User: The target is a Rieske domain-containing protein from Nitrososphaerota.

Target sequence: MSEFVKVAQKQETPIGTMKEVKYNEESVCLANIGGKYYAIGNICTHEGGPLAEGTLQGFEVECPWHNARFDMRTGEVLSPPAEKPVPAYEVMVKEDGIFIRKIK

Starting minibinder sequence: QYRFSPRVRAVLQQFLAKTREYLAFKREAEARAAARGGGAPPSPEDARRLAEMRQGFLQFFQQNLATFQEQKREYLRQRAERRRQQGLPPAQ

Predicted starting complex, target first:
Amino acid sequence: MSEFVKVAQKQETPIGTMKEVKYNEESVCLANIGGKYYAIGNICTHEGGPLAEGTLQGFEVECPWHNARFDMRTGEVLSPPAEKPVPAYEVMVKEDGIFIRKIK
Amino acid sequence: QYRFSPRVRAVLQQFLAKTREYLAFKREAEARAAARGGGAPPSPEDARRLAEMRQGFLQFFQQNLATFQEQKREYLRQRAERRRQQGLPPAQ
Repeated sequence: MSEFVKVAQKQETPIGTMKEVKYNEESVCLANIGGKYYAIGNICTHEGGPLAEGTLQGFEVECPWHNARFDMRTGEVLSPPAEKPVPAYEVMVKEDGIFIRKIK
Repeated sequence: QYRFSPRVRAVLQQFLAKTREYLAFKREAEARAAARGGGAPPSPEDARRLAEMRQGFLQFFQQNLATFQEQKREYLRQRAERRRQQGLPPAQ
């Protein structure tokens, strides 16, 4: 099991927004969807586009480079040109911040 | 948030429509599988249709590759401009 790491303050990611955060050396896309937080790898598996700089619609994130889509809940690929998932992270919200750990 | 030419926007709209059609069918296929018992895979017919739709996606992307590459270039140009206007250093 990976350890939980604090990656953000709660105020940094308003509802409906996404933000790049770091889990150790890994780039992670953290999204606030309806007051709940979801986290997946930030690096699009097609050519490395930054998912957190893309578009969020419901649970779907669209890469700004070539419009590959991923599910924020699972990291699953939802459309080409990506063909492989990104990692998913478990999110724990505490009084002092937002913590994540990688899901095996 | 970002602006693109009419040609790029038209291609992106078509791609989004294909995505919506696929995801709608996928949700229906998952619902049919759930009705047969939790954790069931899609029927062979539904799996075949999903594979066909994914191939149609890939073909559309490949046929419009130059447009998707133009979209990426324009995205990067606009991102760099916004960073300059905000006093941020150039992105890597």

Advisor: All structures and binding effects here are computed, and only experiments could confirm them.

User: Can you tell me whether the binder mutation L12Q improves or worsens binding?

Advisor: It greatly improves predicted binding and is carried into the parent sequence. The starting binder has no reliable placement on the target, whereas this variant docks with Q12, in helix 1, grazing target N67. Glutamine may suit that polar neighbour better than leucine, but so light a contact hardly explains the gain.

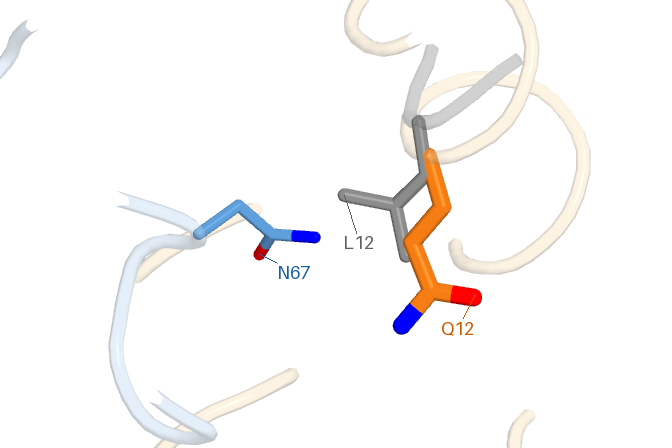
L12Q beside target N67, with the old side chain gray, the new one orange and target residues blue. Throughout, dashed lines are the polar contacts of just the one model drawn; the text counts only contacts that most of the models share.

User: Is binding lower or higher after L23E?

Advisor: Much lower, as modelled, so the parent sequence stays. L23 in helix 1 rests against target L78, and with glutamate the binder can no longer be placed reliably. A charge probably fits poorly against that hydrophobic side chain.

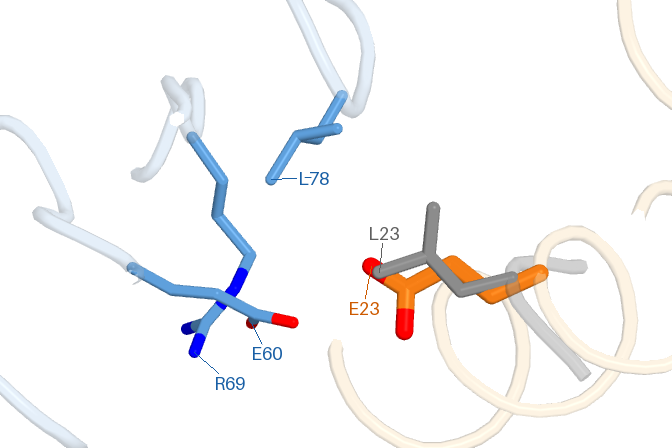
L23E with target E60, R69 and L78.

User: Would Y75F be worth keeping?

Advisor: Yes, predicted binding improves, and it joins the parent sequence. Y75 in helix 2 hydrogen-bonds to target E53 and lies against P64 and W65. Phenylalanine gives up the bond but nestles among target P50, E53, P64 and W65, while binder F61 gains contact with target H46. The broader packing seems to outweigh the lost hydroxyl.

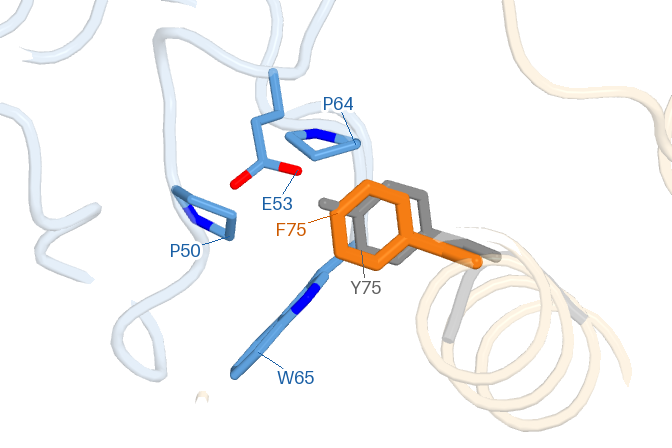
Y75F with target P50, E53, P64 and W65.

User: Is R20V expected to enhance or reduce affinity?

Advisor: It is expected to do neither, so R20 stays. This helix 1 arginine hydrogen-bonds to target Q57 and forms a salt bridge with E60, but also sits near the target's positive R69. Valine makes no lasting contact, so lost attraction and relieved repulsion may cancel.

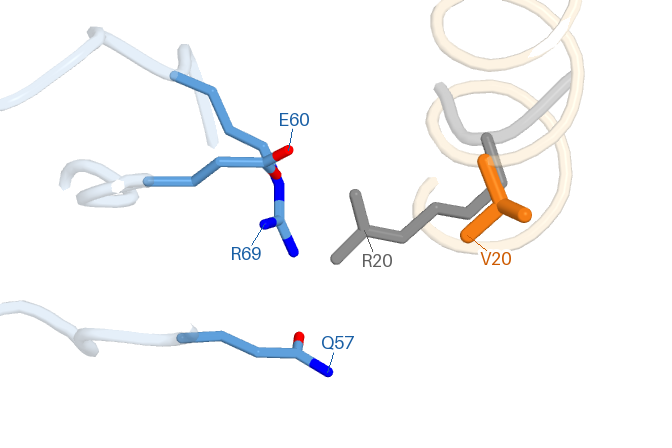
R20V with target Q57, E60 and R69.

User: Do L23A and F68L together make the binder stick better?

Advisor: No, they make predicted binding worse, and neither is kept. A23 no longer reaches target L78. In helix 2, F68 presses against target H66, whereas leucine only brushes W65, H66 and N67. Binder R20 also loses its hydrogen bond to target Q57. Both mutations thin the packing, so either could be responsible.

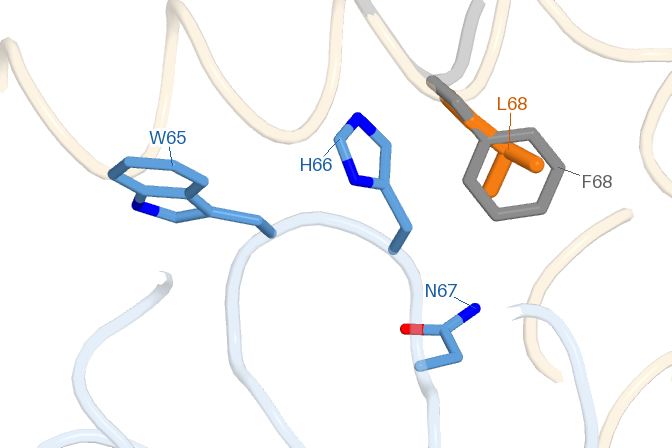
F68L with target W65, H66 and N67.

User: Does F68I reduce the binder's affinity?

Advisor: Yes, computed affinity falls sharply, so F68 stays. Isoleucine still meets target H66, but binder F61 loses contact with target H46. A flat ring may fit the histidine better than a branched side chain, though the contacts only partly explain such a drop.

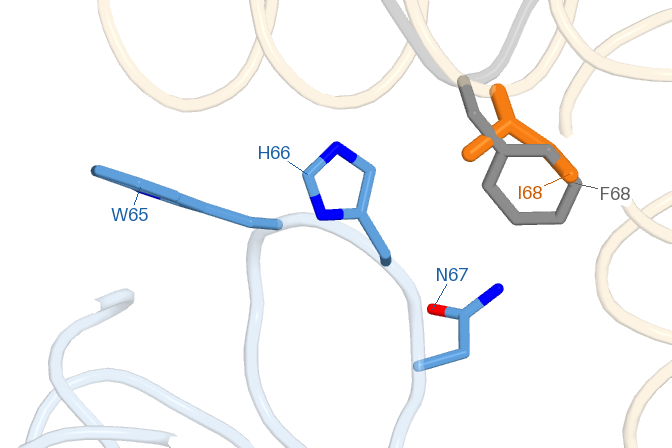
F68I with target W65, H66 and N67.

User: Does F15N improve or worsen binding?

Advisor: It worsens predicted binding greatly and is dropped. F15 in helix 1 lies against target N67 and P81, while asparagine only skims E62 and N67. Binder F68 gains contact with target N67, but that apparently cannot replace a large nonpolar ring.

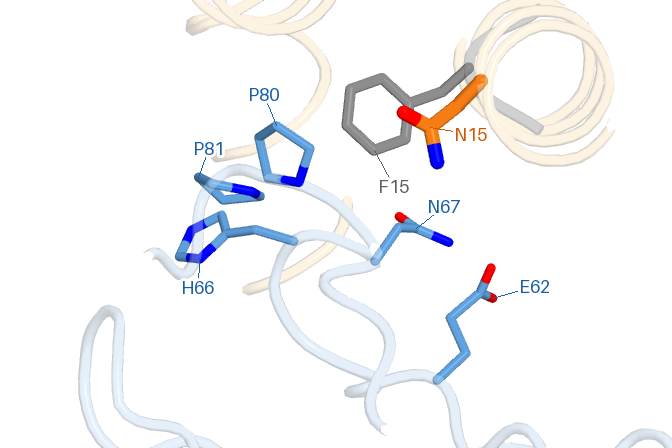
F15N with target E62, H66, N67, P80 and P81.

User: Is binding lower or higher after L16D?

Advisor: Far lower in the prediction, so L16 stays. This helix 1 leucine lightly touches target E62 and R69. Aspartate forms a salt bridge with R69 but brings its negative charge near E62. Repulsion and the cost of shedding water may exceed what the bridge provides.

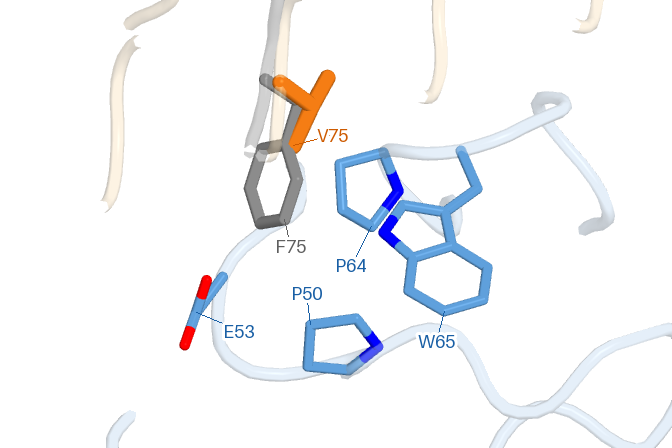
L16D with target E62 and R69.

User: Would F68R with F75V be worth keeping?

Advisor: No, modelled binding declines steeply. R68 stays against target H66 and adds hydrogen bonds to its backbone and to N67. V75 retains target P64 and W65 but loses P50 and E53. Elsewhere, binder R54 and L58 gain contact with target P80 and P81 respectively, and binder F15 loses target N67. The new bonds seem a poor trade for two aromatic rings, though the mutations' effects cannot be separated.

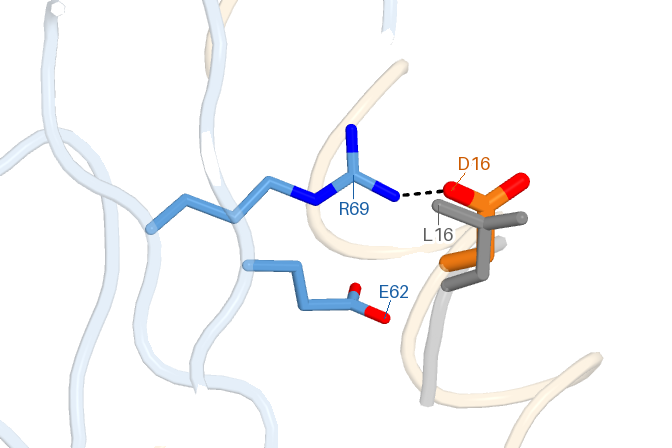
F75V with target P50, E53, P64 and W65.

User: Are F75M and R79K together expected to enhance or reduce affinity?

Advisor: They are expected to reduce it greatly, so the parent sequence stands. F75 fits among target P50, E53, P64 and W65, and R79, a turn along helix 2, leans on target E53 and forms a salt bridge with it. The double mutant has no dependable docked arrangement. Since hydrophobicity and charge are preserved, shape may matter at one or both positions.

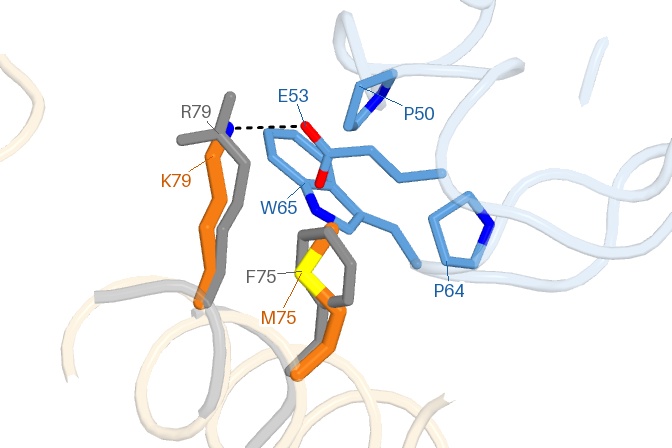
F75M and R79K with target P50, E53, P64 and W65.

User: Does Q92R make the binder stick better?

Advisor: No, predicted binding stays roughly where it is, and Q92 remains. Neither side chain makes lasting contact with the target from the binder's terminal loop, which probably explains the indifference.

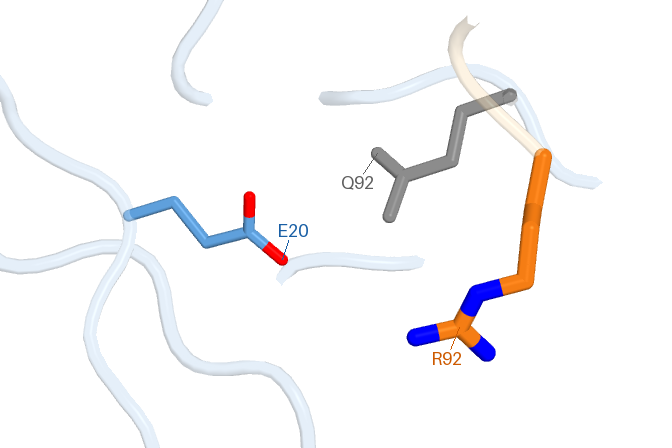
Q92R with target E20.

User: Does F15T with R20H reduce affinity?

Advisor: Yes, predicted affinity drops a long way, and neither is adopted. T15 keeps contact with target N67 but loses P81. H20 only grazes target Q57 and E60, without arginine's hydrogen bond or salt bridge. The earlier F15N and R20V trials make position 15 the likelier cause, but this pair does not isolate it.

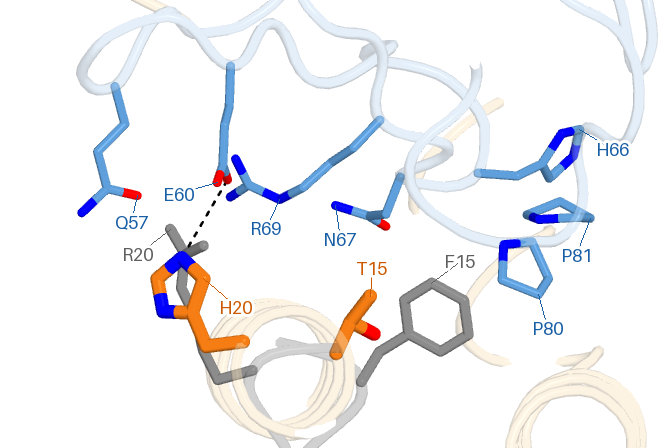
F15T and R20H with target Q57, E60, H66, N67, R69, P80 and P81.

User: Can you tell me whether R54W with Q69E improves or worsens binding?

Advisor: The pair greatly improves predicted binding, and both helix 2 mutations enter the parent sequence. R54 touches target E83 and forms a salt bridge with it, whereas tryptophan lies on target S79 and P80. Q69 has no lasting contact, while E69 hydrogen-bonds to target H66 despite nearing the negative E47. Binder F68 also gains contact with target N67. A broad ring against proline, the new hydrogen bond, or both could account for the gain.

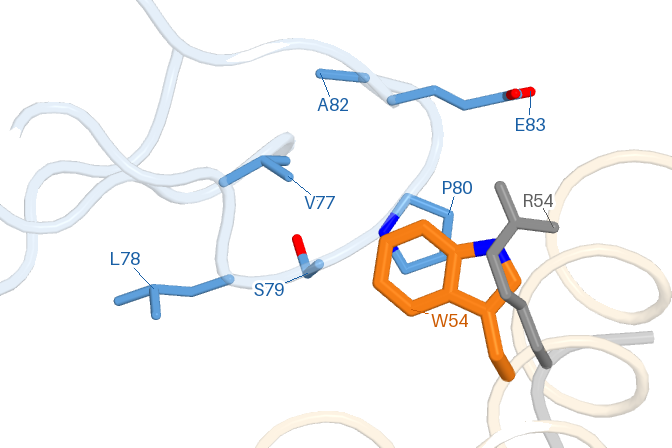
R54W with target V77, L78, S79, P80, A82 and E83.

User: Is binding lower or higher after T19A and F57L?

Advisor: Neither; it is computed to be essentially the same, so the parent sequence is unchanged. In helix 1, both T19 and A19 skim target R69 and S79. In helix 2, F57 covers target S79 and P80, while leucine keeps only P80, which may be enough.

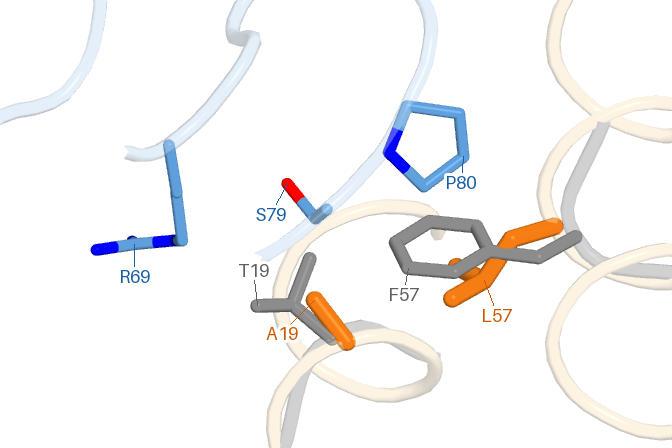
T19A and F57L with target R69, S79 and P80.

User: Would F15W be worth keeping?

Advisor: Not especially; predicted binding barely changes, and F15 stays. In the current parent sequence, F15 rests on target N67. Tryptophan keeps that contact, hydrogen-bonds to the N67 backbone and reaches target P80 and P81. Meanwhile, binder R20 loses its bonds to target Q57 and E60 and its proximity to R69, so gains and losses may balance.

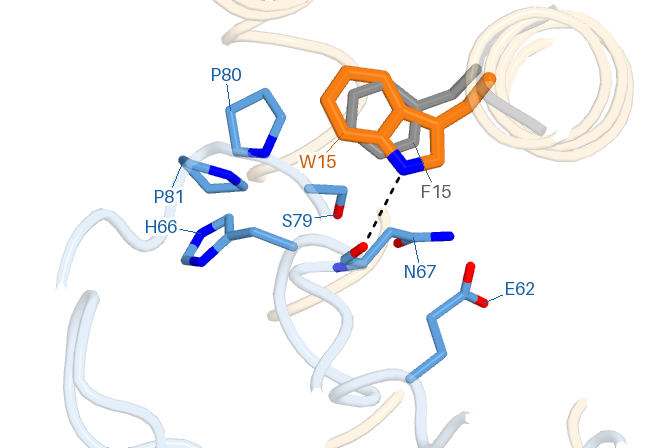
F15W with target E62, H66, N67, S79, P80 and P81.

User: Does Q71T reduce affinity?

Advisor: No, it leaves modelled affinity about as is, and it is not adopted. Q71 in helix 2 hydrogen-bonds to target N67 and the backbone of P64 and W65, all of which threonine merely brushes. A new backbone hydrogen bond between binder K72 and target W65 may compensate.

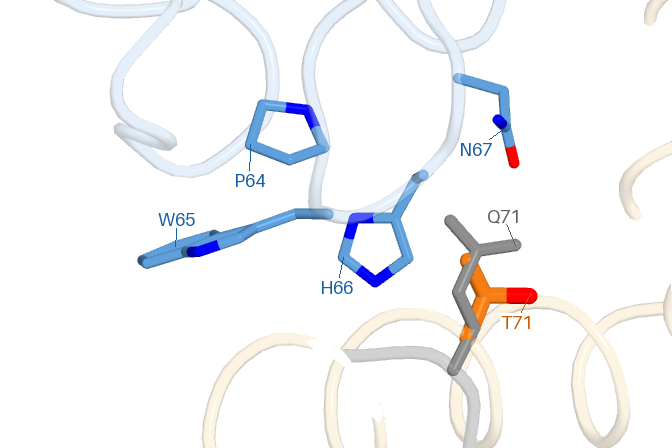
Q71T with target P64, W65, H66 and N67.

User: Which design comes out best overall?

Advisor: The one carrying L12Q, R54W, Q69E and Y75F. It is predicted to bind far better than the start, with a confidently modelled interface.

Final sequence: QYRFSPRVRAVQQQFLAKTREYLAFKREAEARAAARGGGAPPSPEDARRLAEMWQGFLQFFQQNLATFEEQKREFLRQRAERRRQQGLPPAQ

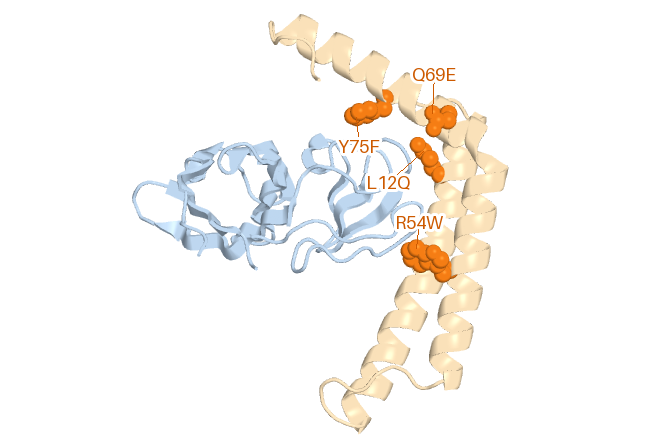
The final complex, with the target pale blue, the binder pale orange and side chains that differ from the start as orange spheres.

User: What does this target want from a binder?

Advisor: The predictions favor aromatic side chains against the target's loops: binder F75 among target P50, E53, P64 and W65, binder F68 on target H66 and N67, and phenylalanine or tryptophan at binder position 15 beside target N67. They also favor hydrophobic L23 against target L78 and glutamine over leucine at binder position 12. Binder W54 on target S79 and P80 and binder E69 at target H66 are supported as a pair. Binder R79 bridges to target E53, though its separate importance is unknown.

Binder positions 20, 71 and 92, and 19 and 57 together, tolerate at least one substitution, so a hydrogen bond or salt bridge need not add predicted affinity. The predictions argue against negative charge at binder positions 16 and 23, and against replacing the rings at 15, 68 and probably 75 with nonaromatic side chains.